# A nanobody against a winged helix-turn-helix domain, substitution by substitution

A tryptophan is the only aromatic residue in this binding site. It sits on a helix among small, greasy and acidic neighbors, and the end of another helix, with the loop that follows it, completes the surface. The target is a winged helix-turn-helix domain-containing protein from Planctomycetota, and the binder is a nanobody.

Target sequence: MTTATSTDSATFEMISRIGETAGAIWATLQVDGPMSLSRLVKQIGLPRDQVMQAIGWLAREDKLAFEDNGRNRLVCLREAT

Starting nanobody: QLQLVETGGGLVKPGGSLRLSCVVSGFPLRYLKFAWVRQAPGKELEWVSTIRPVFNRIYYEDSVRGRFTISTDNAKNTLYLQMSSLKPEDTAVYYCARRRGPIPGSIDGLGPWGQGTQVTVSS

Every structure and outcome here is computed by a predictive model, with nothing measured in a lab. Residues are numbered sequentially along each chain, not by an antibody scheme.

All three of the nanobody's binding loops meet the target in the starting model. In CDR1, F27 rests against that tryptophan, target W26, while R30 pairs with target E20. CDR2 reaches target E20, I44 and L46, and in CDR3, R98 forms a salt bridge with target D32. Each variant is built on the running best and compared with it, beginning with this design. Substitutions are always in the nanobody.

## 1. L32->V and R52->L

With L32->V and R52->L, would the nanobody hold the target more firmly?

Prediction: No, less firmly.

In CDR1, L32 lies against target A27 and V31, and in CDR2, R52 hydrogen-bonds to the backbone of target I44. Valine has less reach, and leucine's side chain cannot make that bond. Either loss could matter, but the variant has no reliable pose to check.

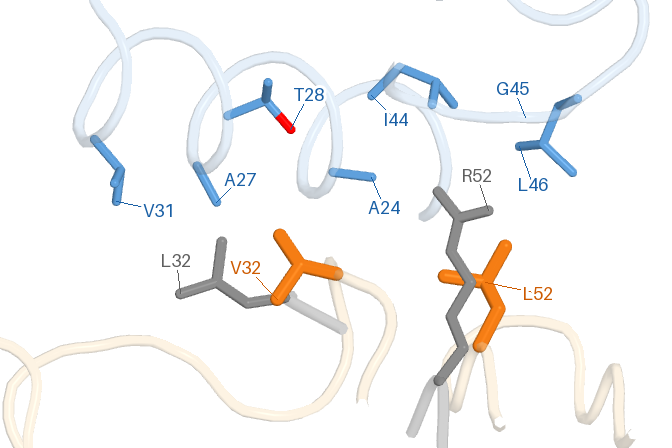
R52->L and L32->V, with old side chains in gray, new ones in orange, and target residues including A27, V31 and I44 in blue. The close-ups each come from a single predicted structure, whose polar contacts are dashed; the text goes by what most predictions agree on, which may be fewer bonds.

## 2. F27->M and Y31->T

What do F27->M and Y31->T do to binding?

Prediction: Binding becomes weaker.

These CDR1 rings share one target helix: F27 covers its W26, A27, Q30 and V31, and Y31 covers its G23, A24 and A27. The model cannot place the variant with confidence. Flexible methionine and short threonine plausibly make poor replacements for two broad, flat surfaces.

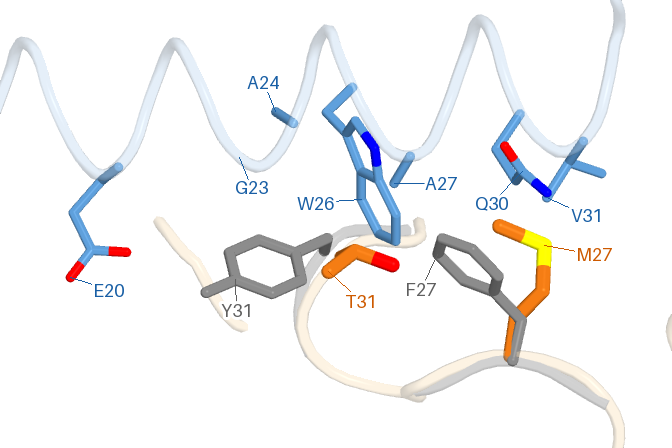
F27->M and Y31->T, laid onto the earlier design's pose beside target G23, W26, A27 and V31.

## 3. Y31->F, K33->L and F55->N

True or false: Y31->F, K33->L and F55->N would boost affinity.

Prediction: False; affinity goes down.

Y31 gives up only a hydroxyl. K33 in CDR1, however, loses the amine that bonds to the backbone of target Q43, and F55 in CDR2 loses the ring that meets target E20 and L46. With no dependable pose, the blame cannot be divided.

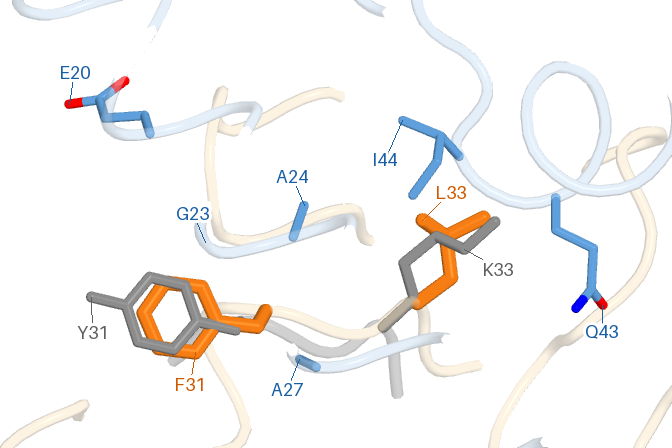
Y31->F and K33->L with target G23, A24, Q43 and I44.

## 4. Y31->W and L32->I

Do Y31->W and L32->I reduce binding?

Prediction: Yes, they reduce it.

Both original residues touch target A27. Tryptophan keeps the aromatic character but is larger, and isoleucine branches closer to the backbone than leucine. Shape may therefore matter along this helix, though the variant's placement is too uncertain to show a clash.

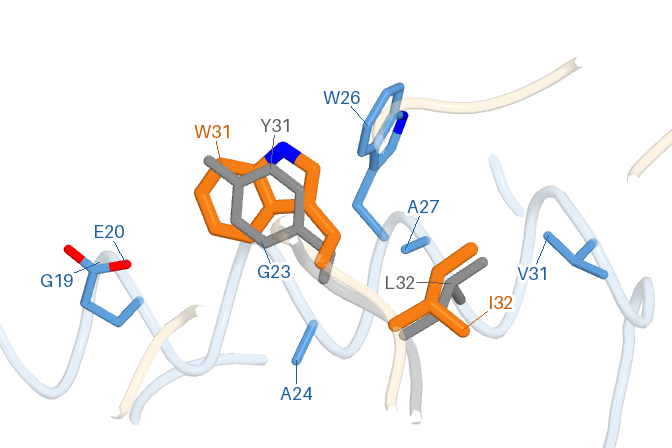
Y31->W and L32->I with target G23, A24, A27 and V31.

## 5. Y31->N and R52->S

True or false: the variant with Y31->N and R52->S would outperform the running best.

Prediction: False, it would underperform.

Asparagine offers little to cover the target's G23, A24 and A27, and serine is probably too short to reach the target I44 backbone as arginine does. Both explanations are inferences, since no clear binding arrangement emerges.

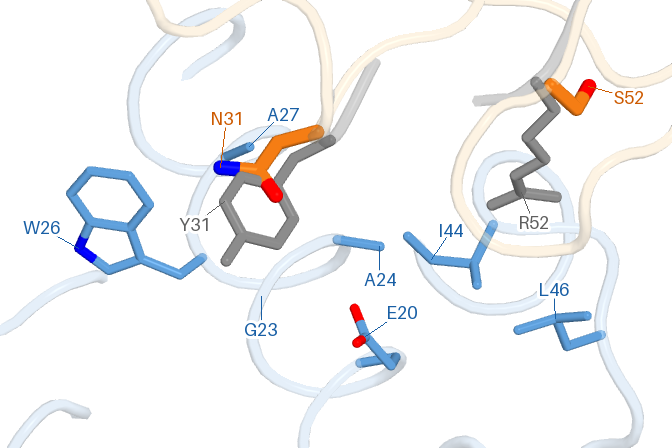
Y31->N and R52->S, overlaid on the earlier pose with target G23, A24, A27 and I44.

## 6. F27->K and Y31->M

Would F27->K and Y31->M give the nanobody a firmer grip?

Prediction: No, a looser one.

Both CDR1 rings disappear again, and lysine brings a charge to the position facing target W26, A27 and V31. That largely nonpolar patch seems a poor home for it, although the model settles on no trustworthy pose.

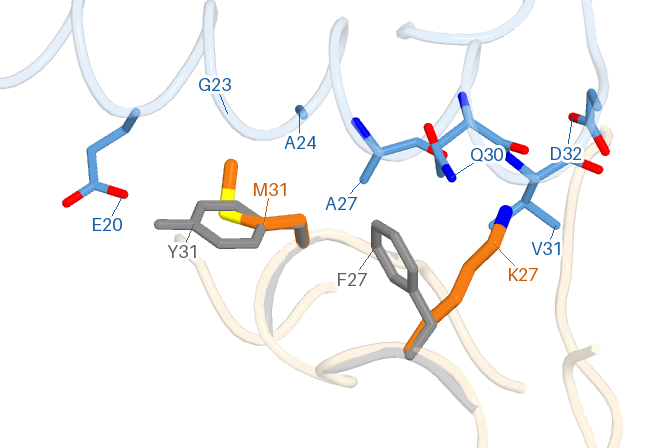
F27->K and Y31->M, superimposed on the earlier pose near target A24, A27, Q30 and V31.

## 7. R52->L and F55->L

What consequence do R52->L and F55->L have for binding?

Prediction: Binding weakens.

Leucines might look well suited to the target's greasy I44 and L46. But R52 bonds to the backbone of that isoleucine, and F55 spans target E20 and L46. The new contacts are unresolved; perhaps leucine supplies too little surface to repay the lost bond and ring.

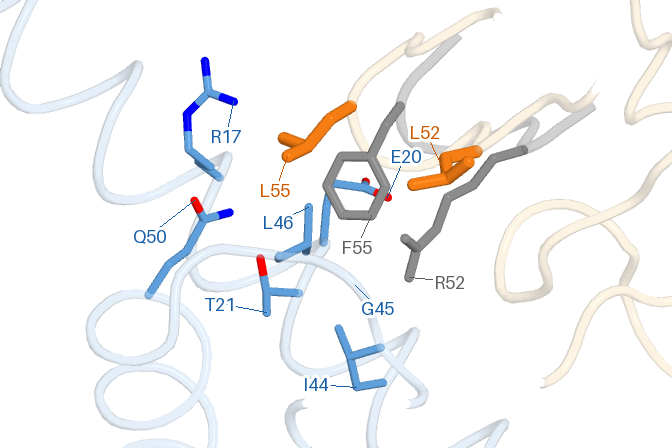
R52->L and F55->L with target E20, T21, I44 and L46.

## 8. F27->M and Y31->S

True or false: F27->M and Y31->S would raise affinity.

Prediction: False; affinity falls.

Serine leaves even less than threonine to cover target G23 and A24, and this variant also lacks a convincing pose. Every variant that removes both rings has fared worse, suggesting that the pair is valuable without showing which matters more. The starting design remains the running best.

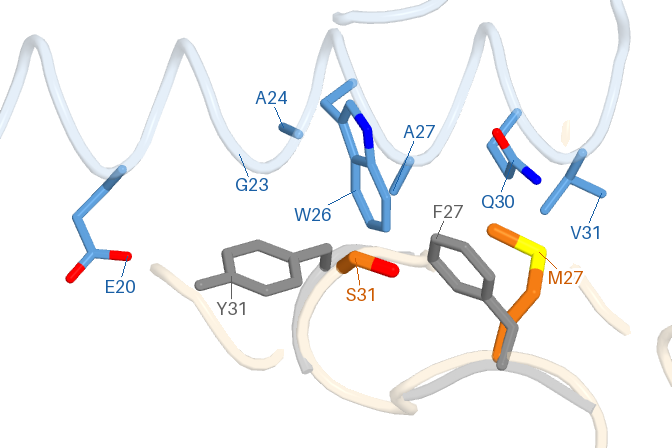
F27->M and Y31->S, laid onto the earlier pose with target G23, A24, W26 and V31.

## 9. R100->K and G101->N

Do R100->K and G101->N weaken binding?

Prediction: No, they strengthen it.

In CDR3, R100 only grazes target D32 and Q43. K100 settles against that aspartate and forms a salt bridge with it, so the shorter side chain may position its charge better. Neither residue at position 101 makes a lasting contact, though replacing glycine could stiffen the loop. Both substitutions are carried forward.

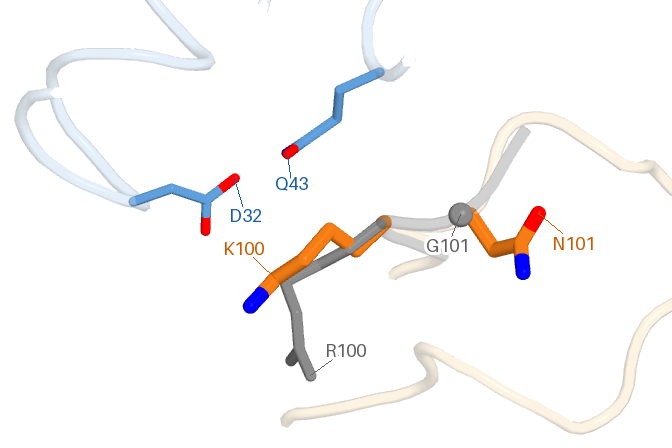
R100->K and G101->N with target D32 and Q43.

## 10. K33->F, V54->T and K100->E

True or false: a variant with K33->F, V54->T and K100->E would bind better than the running best.

Prediction: False, it would bind far worse.

Phenylalanine cannot replace K33's hydrogen bond to the target Q43 backbone, and threonine adds polarity where V54 in CDR2 leans on target E20. Glutamate reverses the charge that pairs with target D32. Repulsion is a reasonable suspect, but there is no credible pose to confirm it.

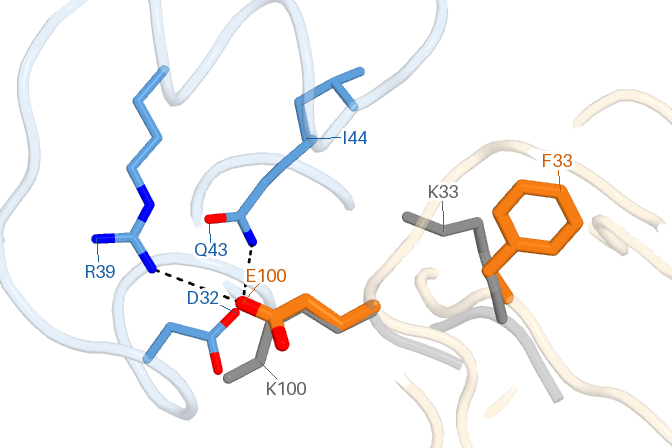
K100->E and K33->F with target D32, Q43 and I44.

## 11. R52->W, R57->Q and G111->D

With R52->W, R57->Q and G111->D, would the nanobody hold on more firmly?

Prediction: Yes, far more firmly.

W52 trades arginine's backbone hydrogen bond for packing against target A24, I44 and L46, bridging both helices and the loop. Nanobody K33 picks up a bond to the target I44 backbone, while K100 loses its salt bridge.

R57 in CDR2 only brushes target G45 and L46, and neither Q57 nor position 111 in CDR3 has a steady contact. The large ring covering a hydrophobic patch is thus the likeliest cause, though it is not tested alone. All three substitutions join the running best.

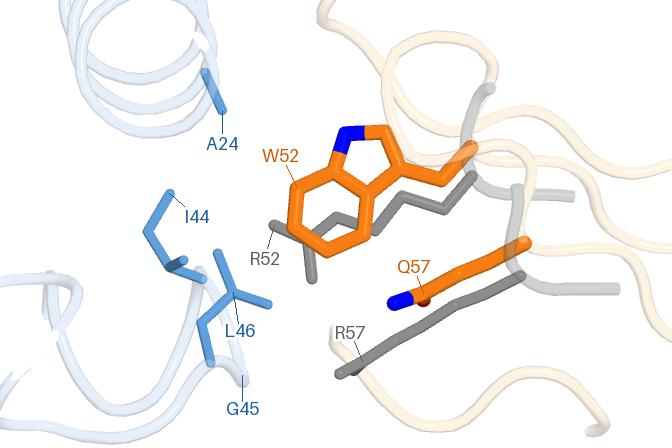
R52->W and R57->Q with target A24, I44, G45 and L46.

## 12. K33->L, K100->T and N101->S

How do K33->L, K100->T and N101->S affect binding?

Prediction: Binding becomes much weaker.

K33 now bonds to the backbone of both target Q43 and I44. They lie at the end of a helix, where exposed carbonyls typically welcome a positive amine. K100 and N101 touch the target only lightly, so losing K33 is the most plausible cause, although the variant cannot be reliably placed.

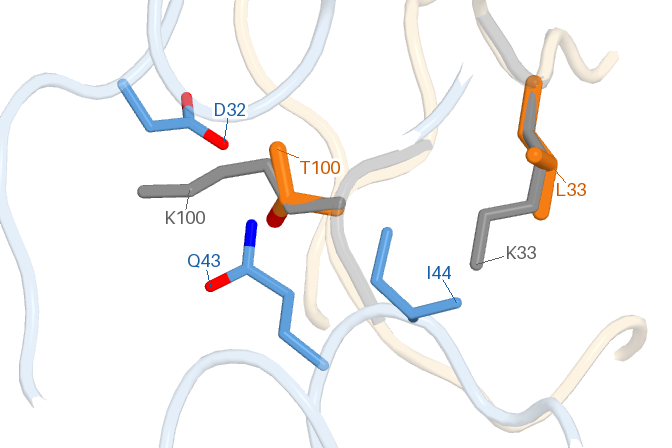
K33->L and K100->T, overlaid on the earlier pose with target D32, Q43 and I44.

## 13. R30->N, K100->H and P102->L

True or false: R30->N, K100->H and P102->L would improve affinity.

Prediction: False; affinity drops sharply.

Neutral asparagine cannot keep R30's salt bridge with target E20. In CDR3, P102 now rests on target Q43 and G45, while K100 merely skims the surface. The lost charge pair, an altered loop or both could be responsible; the pose is too uncertain to say.

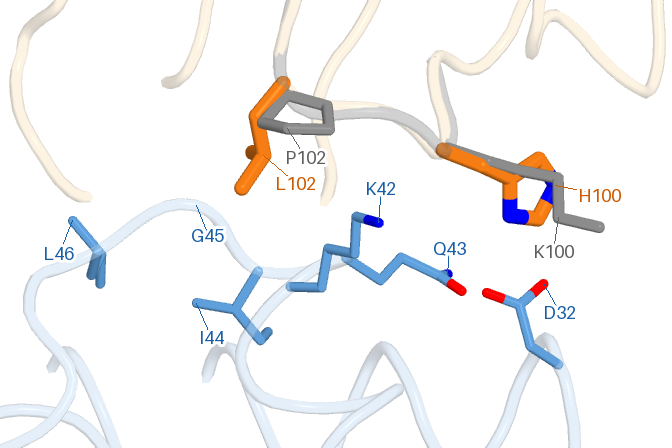
P102->L and K100->H, superimposed on the earlier pose with target D32, K42, Q43 and G45.

## 14. R30->N and W52->F

Do R30->N and W52->F reduce binding?

Prediction: Yes, greatly.

The salt bridge to target E20 disappears, and N30 finds no stable partner. F52 still touches target A24 but no longer meets I44 or L46, and nanobody K33 loses its bond to the target I44 backbone. The smaller ring seems unable to span the patch, though its cost cannot be separated from that of R30->N.

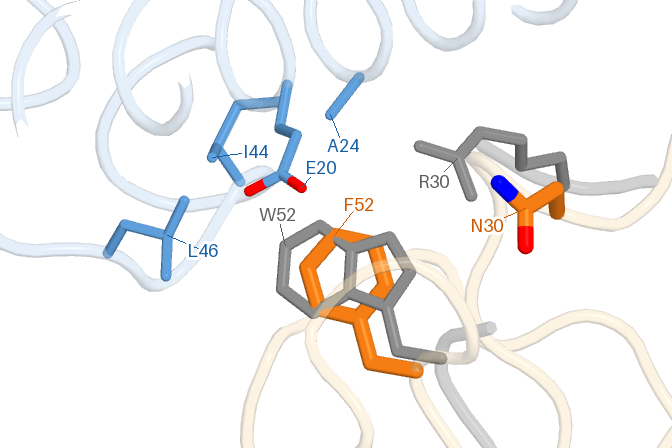
W52->F and R30->N with target E20, A24, I44 and L46.

## 15. R30->N and F55->I

True or false: the variant with R30->N and F55->I would beat the running best.

Prediction: False, it would fall far behind.

The bridge to target E20 is lost again. Where F55 covers target E20, T21 and L46, isoleucine keeps only L46.

Other contacts shift too. Nanobody L2 takes over from L32 on target V31, nanobody P28 and Y31 reach target W26, and W52 leaves target A24. These new contacts apparently do not make up for the losses.

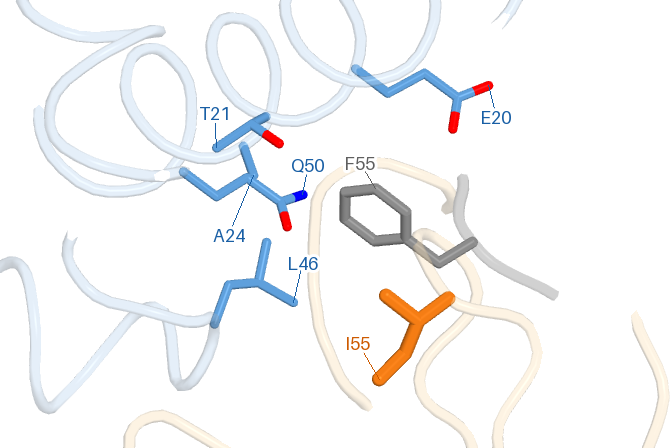
F55->I with target E20, T21, A24 and L46.

## 16. P102->S and D111->G

Would P102->S and D111->G tighten the nanobody's hold?

Prediction: Yes, it holds more firmly.

Proline lies against target Q43 and G45 but cannot donate a hydrogen bond. Serine can, and it bonds to the backbone of target K42, at the helix end that K33 already engages. This probably helps, although the return to glycine at position 111, still without steady contact, could act indirectly. Both substitutions are kept.

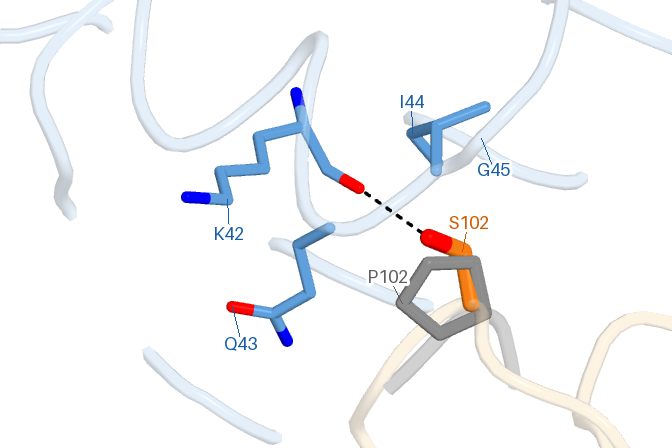
P102->S with target K42, Q43, I44 and G45.

## 17. R30->S and R98->T

What happens to binding with R30->S and R98->T?

Prediction: It becomes far weaker.

These arginines form salt bridges with target E20 and D32, at opposite ends of the contacted stretch of helix. Short, neutral side chains can reproduce neither, and the model finds no secure pose. The charge pairs may help to orient the nanobody.

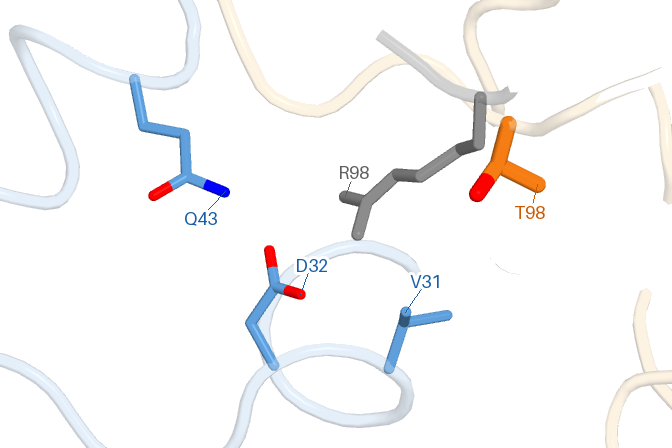
R98->T with target V31, D32 and Q43.

## 18. K100->N and I107->T

True or false: K100->N and I107->T would boost affinity.

Prediction: False; affinity declines.

K100 makes only glancing contact with target Q43, whereas N100 gains a backbone hydrogen bond to it. Position 107, also in CDR3, has no persistent target contact with either side chain. The contacts do not explain this result.

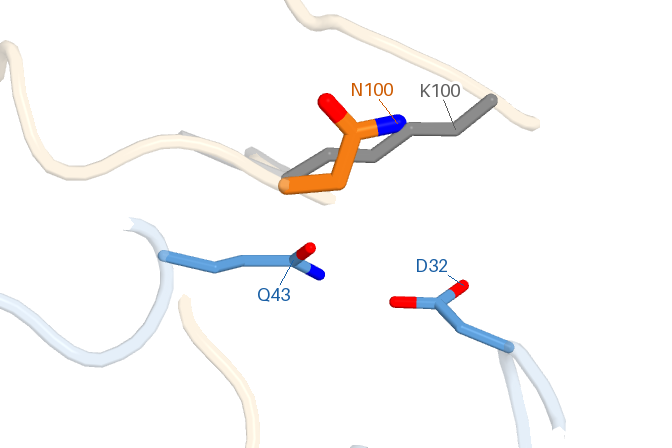
K100->N with target D32 and Q43.

## 19. Y31->W, R98->Y and S102->K

Do Y31->W, R98->Y and S102->K lower binding?

Prediction: Yes, they lower it.

W31 adds target E20 and A27 to the G23 and A24 that tyrosine covers. Y98 lies against target V31 and D32, replacing a salt bridge to the aspartate with a hydrogen bond, and nanobody K100 also meets that aspartate. K102 rests on target G45 but gives up serine's bond to the target K42 backbone. The extra packing may be worth less than the polar interactions it replaces.

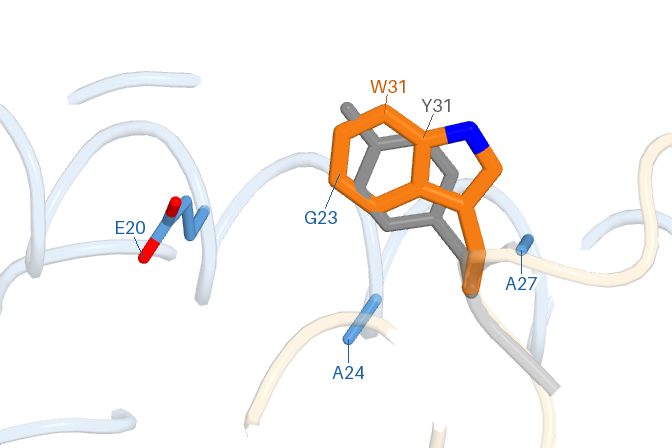
Y31->W with target E20, G23, A24 and A27.

## The overall best

Variant 16 is the best design, differing from the start by R52->W, R57->Q, R100->K, G101->N and P102->S. It is predicted to bind far better than the starting nanobody, and its interface is modelled with moderate confidence.

Final sequence: QLQLVETGGGLVKPGGSLRLSCVVSGFPLRYLKFAWVRQAPGKELEWVSTIWPVFNQIYYEDSVRGRFTISTDNAKNTLYLQMSSLKPEDTAVYYCARRKNSIPGSIDGLGPWGQGTQVTVSS

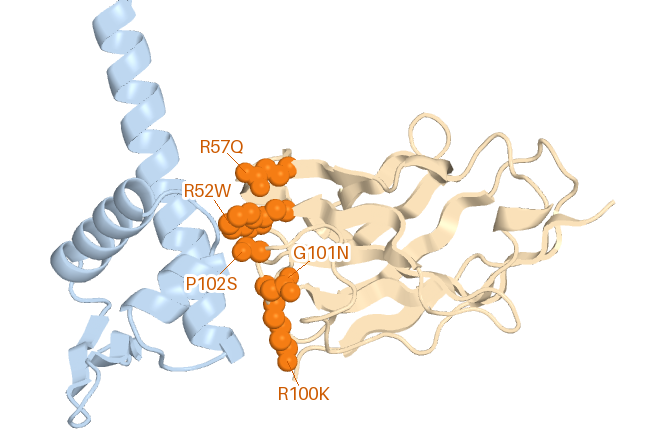
The whole final complex, with the target in pale blue, the nanobody in pale orange and the side chains that differ from the start as orange spheres.

## What this target wants from a binder

The predictions favor broad rings over the target's nonpolar surfaces. Tryptophan at nanobody position 52 spans target A24, I44 and L46, with F55 on target E20, T21 and L46. Nanobody F27, Y31 and L32 cover the helix from target G23 to V31.

They also favor well-placed polar partners: arginines at nanobody positions 30 and 98 for target E20 and D32, and hydrogen-bond donors, K33 and S102, for the target backbone from K42 to I44. Lysine is retained at position 100, though its salt bridge does not persist.

Because substitutions always come in groups, these preferences are inferences. Taken together, the predictions argue against shrinking the rings, neutralizing R30 or R98, making position 33 hydrophobic, or putting an acid near target D32. Extra packing appears to be a poor trade when it costs the salt bridge of either arginine.